An aspartate, negatively charged and set in a loop beside a strand, marks the site we are looking at on an anti-sigma factor antagonist from Gammaproteobacteria. Our binder is a nanobody. Every structure and outcome here is computed; nothing is measured.

The target: MRYEISQQGNSTVLQVNEERFDAKLAPQFREVLETLTPDLSPNVVLDISNVKFMDSSGLGAVMGVYKMLRDKKIAVANAQKPVQDLFKLTRMDRLIKTYTSVDEALATAV

The starting nanobody: QVQLVESGGGLVQAGGSLRLSCAASGFTVVTFRDAWFRRAPGKEREFVAYIRWASGSTEYTDSVKGRFTISRDHAKNTVSLQMNSLRPEDTAVYYCAKMTYYSGGPYWYWGQGTRVTVSA

The two are predicted to dock like this:
């Protein structure tokens, strides 16, 4: 999986640099987050601005990471409309906070 | 261009103390761990201590526990190693290192090293 990672204050920002978040990406996404776990900040922001498509496997991967990182605060930023609609339909947005930008997510992580 | 510059090495008698410092410059990437390694004459480079950026948690090799303390100054972007109760076995070249993540896992940046000699 292609990604970029940064740290700002008490937050880690992981940018997913893939257009399709599907069954092919899902195991790679989990593996990357497992590798990063010892060094993650208390707040984790998943920047999915490049993701154009997500299916149930992609949702399952995000939920799996949410459960794996149960001692962290996980948020999603920059979800495109199709992905936003999927989060709302499945009520994922009730478990994982979503923001319109990374800067908004960082402003609320104290 | 990334540079790590160690300072504070030298000659000290057994039981003495030294403080090593590492100044970082030219970093455009965020680092996740700061560490000290050492290489004794005729030996391989070995882990001494690290500090995680996010949590501030530390780890030490057993032979230095209770004698060495790693610390980081976020404001100055420096990492230090306080070395107390030094022994002749601590004689080595000490290397500052910083870890980041690239595709494929962790990547380490290395300094040039500073020599520490502990005489009996």
């Amino acid at each position: 999986m292609r990604y970029e990672i940064s740290q700002q204050g008490n937050s880690t920002v992981l940018q997913v640099n893939e257009e399709r978040f599907d069954a092919k990406l899902a195991p790679q996404f989990r593996e990357v987050l497992e590798t990063l776990t010892p060094d993650l900040s208390p707040n984790v922001v998943l920047d999915i601005s490049n993701v154009k498509f997500m299916d149930s496997s992609g949702l399952g991967a995000v939920m799996g990471v949410y459960k794996m990182l149960r001692d962290k605060k996980i948020a999603v930023a920059n979800a495109q409309k199709p992905v936003q609609d999927l989060f709302k339909l499945t009520r994922m947005d009730r478990l994982i906070k979503t923001y319109t930008s990374v800067d908004e997510a960082l402003a609320t992580a104290v | 261009q990334v540079q790590l510059v160690e300072s504070g090495g030298g000659l000290v008698q057994a039981g003495g103390s030294l403080r090593l410092s590492c100044a970082a410059s030219g970093f455009t990437v965020v680092t996740f761990r700061d560490a000290w390694f050492r290489r004794a004459p005729g030996k391989e480079r070995e882990f001494v201590a690290y500090i995680r950026w996010a949590s501030g948690s530390t780890e030490y090799t057993d032979s230095v526990k209770g004698r060495f303390t790693i610390s980081r100054d976020h404001a100055k972007n420096t990492v230090s190693l306080q070395m107390n109760s030094l022994r002749p076995e601590d004689t080595a070249v000490y290397y500052c290192a910083k870890m980041t993540y690239y595709s494929g896992g962790p990547y380490w940046y290395w300094g040039q090293g500073t020599r520490v000699t502990v005489s009996a």

Numbering runs sequentially along each chain, not by an antibody scheme. Our aspartate is the target's Asp39. The binder's Arg33 in CDR1 and Arg52 in CDR2 form salt bridges with it, and Tyr101 in CDR3 offers a hydrogen bond. Other binder residues lie along the target's strand, from Tyr3 to Gln7. Each candidate is built from, and compared with, the best design so far, which we call the incumbent.

We begin with Y101M, and this binder is predicted to engage the target far less tightly than the starting design. Tyr101 rests against the target's Leu36 and hydrogen-bonds to Asp39. Methionine has neither ring nor hydroxyl, which may be why no reliable binding pose emerges.

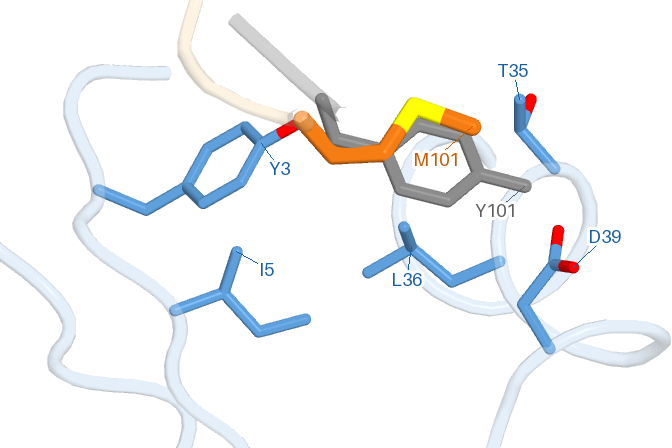
Y101M near target Tyr3, Ile5, Leu36 and Asp39, with the old side chain gray, the new one orange and target residues blue. Each close-up shows one of several predicted models, with close polar atoms joined by dashes; a bond that most other predictions lack is treated as absent in the text.

With T31V+F32K+A54L, modelled engagement is sharply reduced. The binder's Phe32 lies against target Ile5, Gln7 and Asp39, whereas its Thr31 and Ala54 only graze the surface. The candidate cannot be placed with confidence, and we cannot divide the blame among the swaps.

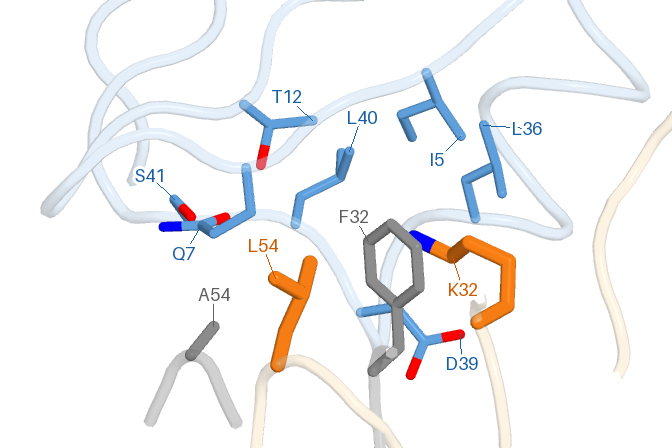
F32K and A54L near target Ile5, Gln7, Asp39 and Ser41.

Under W53F, predicted affinity holds steady. Either ring leans on the target's Gln7, so tryptophan's extra bulk seems dispensable. The binder's Tyr101 picks up contact with target Tyr3, but the incumbent stays.

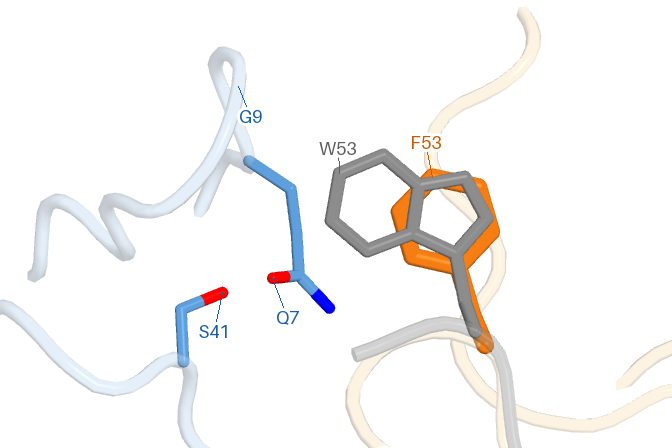
W53F beside target Gln7, Gly9 and Ser41.

The candidate carrying Y102M outperforms the incumbent in predicted binding, and we carry it forward. Both residues hydrogen-bond to the target's Tyr3 through their backbone, which needs no particular side chain. The contacts leave this gain unexplained.

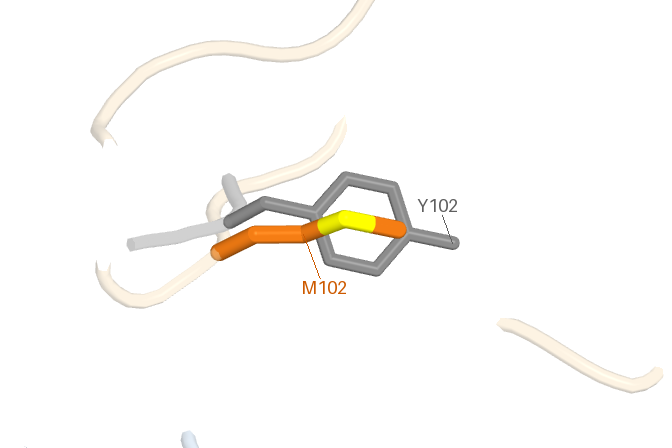
Y102M, with no target residue near enough to draw.

The binder bearing F32K alone is expected to hold the target far less tightly. Phenylalanine's fit against target Ile5, Gln7 and Asp39 gives way to no dependable pose. Lysine might look attractive near an aspartate, but this spot apparently calls for a broad nonpolar face.

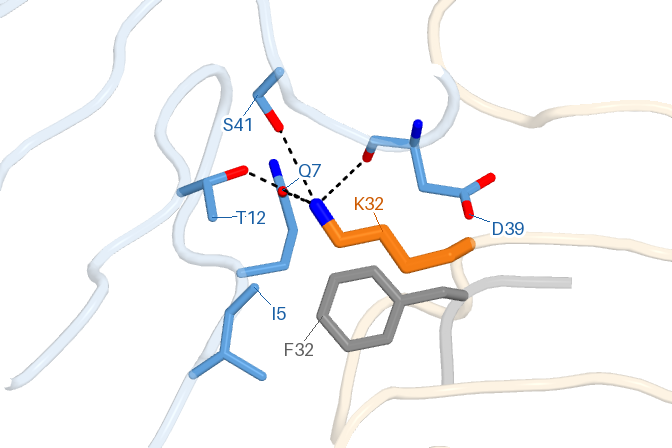
F32K among target Ile5, Gln7 and Asp39.

The effect of R52E is a large drop in computed engagement. Arg52 lies against the target's Pro38 and pairs with Asp39; with glutamate, no convincing complex appears. Putting a negative charge where a positive one meets the aspartate is the likely trouble.

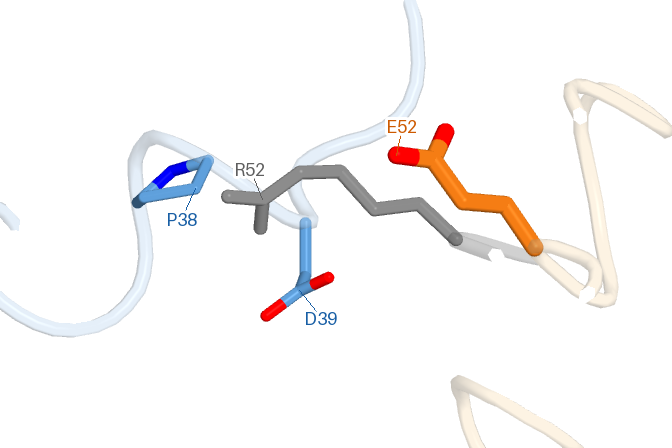
R52E beside target Pro38 and Asp39.

Under V30T, predicted affinity goes up, giving us a new incumbent. Just before the swap, valine touches only the target's Gln7, while threonine touches Ser6 as well. Threonine is much the same size but carries a hydroxyl, which plausibly suits this polar stretch of strand.

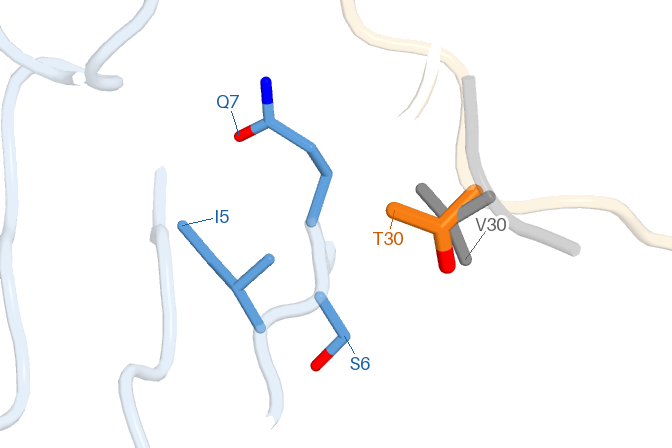
V30T along target Ile5, Ser6 and Gln7.

Carrying R33Y, the binder falls far short of the incumbent in modelled binding. Arg33 presses against the target's Asp39 in a salt bridge, while the tyrosine version finds no trustworthy pose. Both the lost charge and a rigid, bulky ring may contribute.

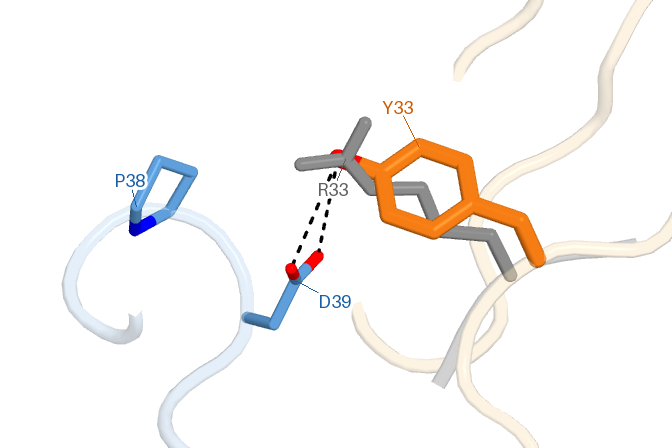
R33Y beside target Pro38 and Asp39.

The binder bearing R52N is predicted to engage far less tightly. Asparagine hydrogen-bonds to the target's Asp39, but the salt bridge and the contact with Pro38 disappear. Elsewhere, binder Pro106 meets target Thr35, and binder Ser103 loses its hydrogen bond to the target's Tyr3 backbone. A short, neutral donor seems a poor substitute for arginine.

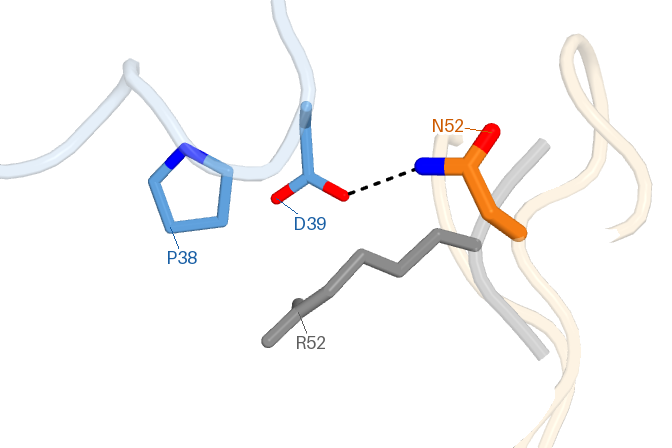
R52N beside target Pro38 and Asp39.

With W53L+A54V+T100V, computed engagement improves, and all three swaps join the incumbent. Leu53 settles on the target's Gln7, where tryptophan by now has no lasting contact. Val54 sits against target Gln7 and Ser41, which alanine merely brushes. Binder position 100 makes no consistent contact either way, and Thr30 and Phe32 stop nestling against target Gln7. A snugger CDR2 is a reasonable reading, though no single swap can claim the credit.

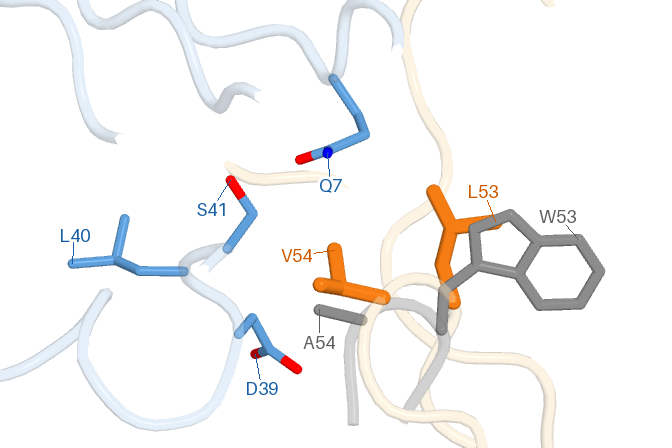
A54V and W53L near target Gln7, Asp39, Leu40 and Ser41.

Under V54H+M102V+S103I, expected affinity goes down. His54 gives up the target's Gln7 to lie along Asp39, Leu40 and Ser41, hydrogen-bonding to the Leu40 backbone. Val102 keeps the backbone bond to target Tyr3, but Ile103 trades serine's bond to that residue for contact with target Arg2. The new contacts apparently fail to repay the lost ones.

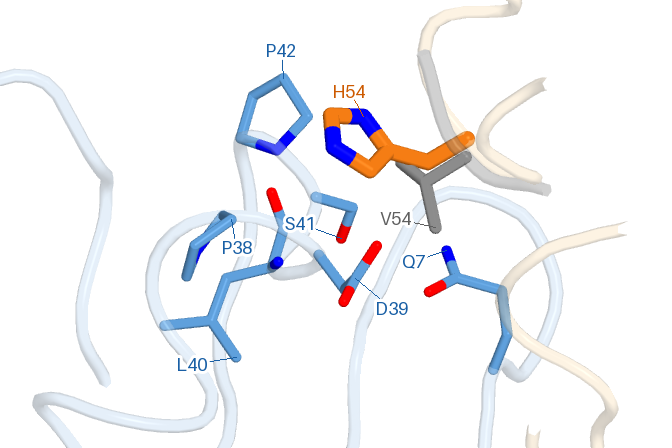
V54H near target Gln7, Asp39, Leu40 and Ser41.

The candidate carrying T30L+V54T+S103T trails the incumbent by a wide margin in predicted binding. In the incumbent, Thr30 now hydrogen-bonds to the target's Gln7 backbone; leucine touches the strand without that bond. Thr54 turns from target Gln7 and Ser41 to bond with the Asp39 backbone, while Thr103 keeps the bond to target Tyr3 and adds contact with Arg2. The binder's Phe32 and Leu53 lose target Ser6 and Gln7, respectively, suggesting that the swaps together loosen the grip on the strand.

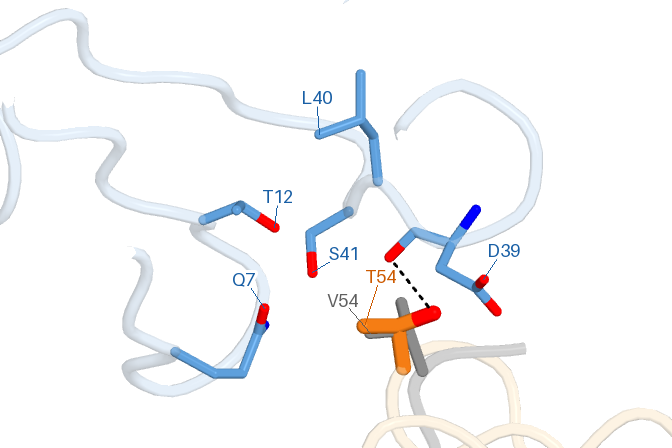
V54T near target Gln7, Asp39 and Ser41.

The binder bearing F32Q engages far less tightly in the prediction. Glutamine contacts and hydrogen-bonds to the target's Gln7, abandoning the ring's contacts with Ile5, Ser6 and Asp39. Binder Thr30 and Val54 gain some packing, yet, as with lysine, a polar side chain seems unable to replace the ring.

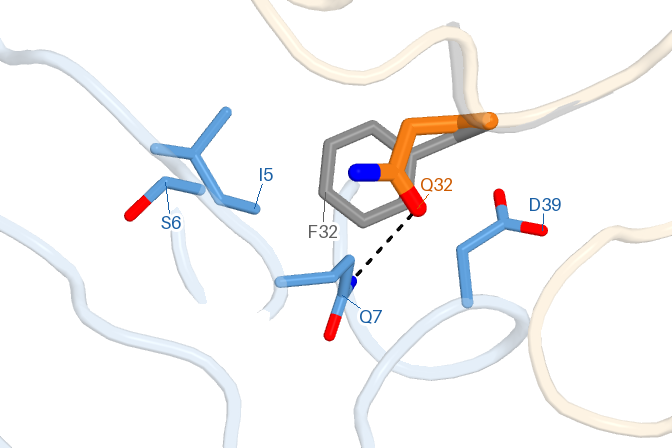
F32Q among target Ile5, Ser6, Gln7 and Asp39.

M102Y leaves modelled engagement comparable to the incumbent's, so methionine stays. The backbone hydrogen bond to target Tyr3 survives again. Methionine's earlier advantage does not show in this background, and the contacts do not tell us why.

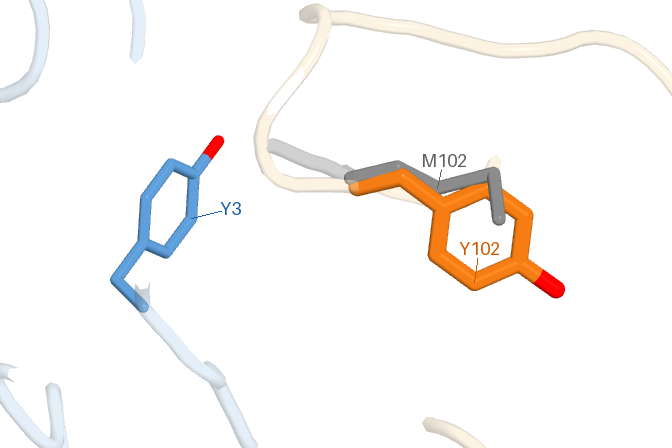
M102Y beside target Tyr3.

Under Y101R, predicted affinity falls. Arginine still touches the target's Ile5 and Leu36 and forms a salt bridge with Asp39, but loses tyrosine's close fit against Tyr3 and Asp39. Taken with the methionine result, this suggests that a ring with a hydroxyl serves better here than a flexible chain, charged or not.

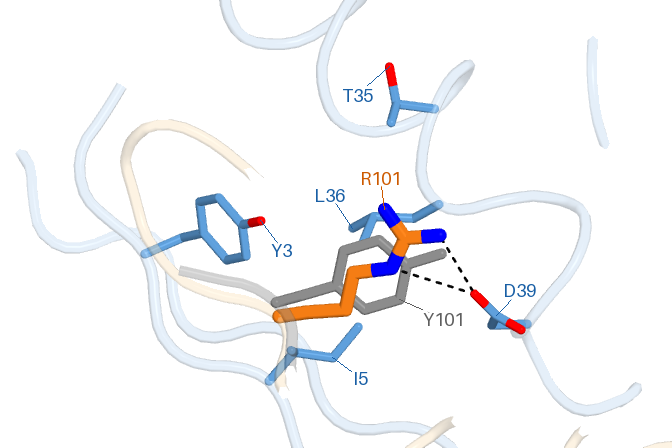
Y101R among target Tyr3, Ile5, Leu36 and Asp39.

Carrying R33Y+M99T+P106L, the binder greatly underperforms the incumbent in computed binding, with no credible pose. Its Met99 and Pro106 only skim target Asp39 and Thr35, whereas its Arg33 supplies a salt bridge. Since R33Y alone is so damaging in the earlier background, it could suffice here.

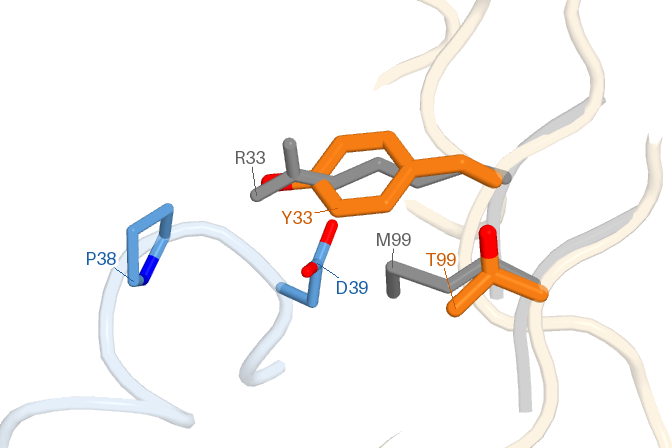
R33Y and M99T, laid onto the earlier design's pose, near target Pro38 and Asp39.

The binder bearing T30V is expected to engage less tightly. Valine touches the target's Ser6 and Gln7 but lacks the hydrogen bond to the Gln7 backbone, and binder Phe32 and Leu53 lose contacts along the strand. This reversal supports the idea that threonine's hydroxyl matters more than its packing.

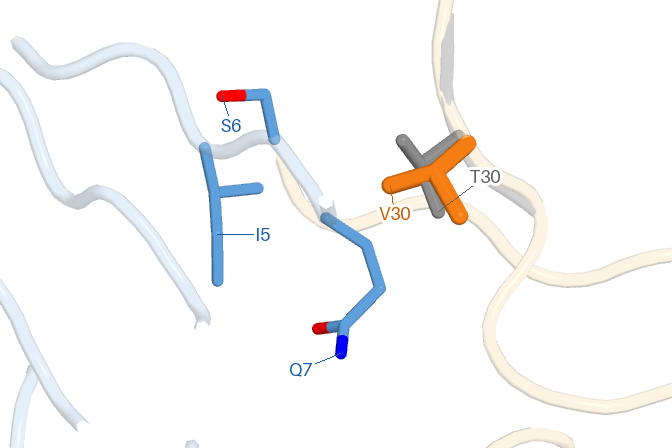
T30V along target Ile5, Ser6 and Gln7.

With F32M+R33N+Y101N, predicted engagement is greatly reduced. The rings covering the target's Ile5 go, along with Arg33's salt bridge to target Asp39, and no reliable pose remains. Each position is sensitive on its own, though these particular swaps are not separated.

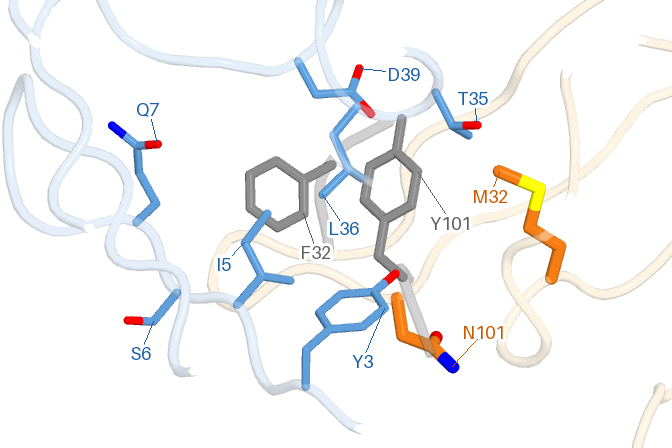
Y101N and F32M near target Tyr3, Ile5, Leu36 and Asp39.

Under R33E, computed affinity goes down. Glutamate still touches the target's Asp39, but like charges now sit together in place of a salt bridge, and presumably repel. Binder Phe32 gains contact with target Gln7. Why the penalty is milder than for tyrosine is unclear from the contacts.

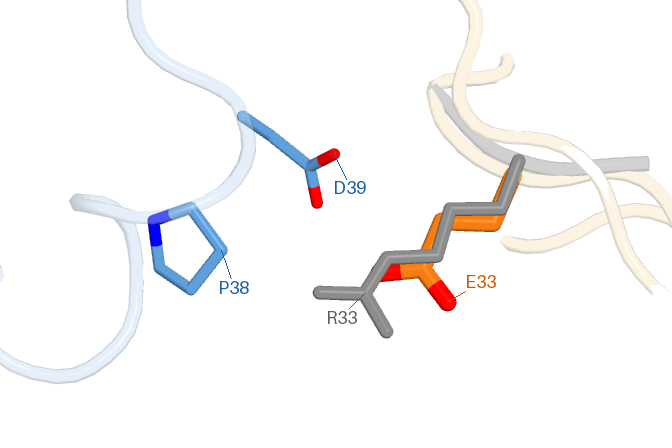
R33E beside target Pro38 and Asp39.

Our best design overall therefore carries V30T+W53L+A54V+T100V+Y102M. It is predicted to bind far better than the start, with a confidently modelled interface.

Its sequence: QVQLVESGGGLVQAGGSLRLSCAASGFTVTTFRDAWFRRAPGKEREFVAYIRLVSGSTEYTDSVKGRFTISRDHAKNTVSLQMNSLRPEDTAVYYCAKMVYMSGGPYWYWGQGTRVTVSA

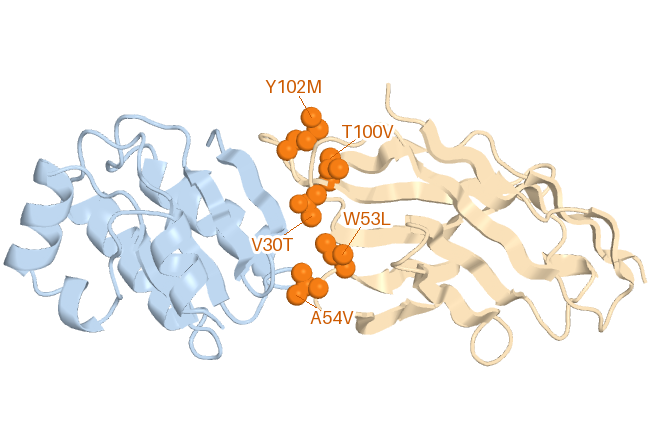
The whole final complex, target pale blue and binder pale orange, with side chains that differ from the start as orange spheres.

So what does this target want? Around its Asp39, the predictions favor a binder with arginine at 33 for a salt bridge, phenylalanine at 32 to span strand and loop, and tyrosine at 101 to hydrogen-bond to the aspartate while covering target Tyr3, Ile5 and Leu36. They also favor arginine at 52, although in the final complex it bonds to the target's Pro38 backbone instead of pairing with the aspartate.

Along the strand, they favor threonine at binder position 30, reaching the target's Gln7 backbone. Modest nonpolar side chains at binder positions 53 and 54 fit near target Gln7 and Ser41, with the caveat that their gain comes jointly with T100V. Binder position 102 bonds through its backbone and accepts methionine or tyrosine, while neighbouring Ser103 holds the target's Tyr3 backbone.

The predictions disfavor negative charge facing the aspartate, replacing either arginine with a neutral residue, and trading the rings at 32 and 101 for flexible chains, even when the trade brings a new hydrogen bond or salt bridge.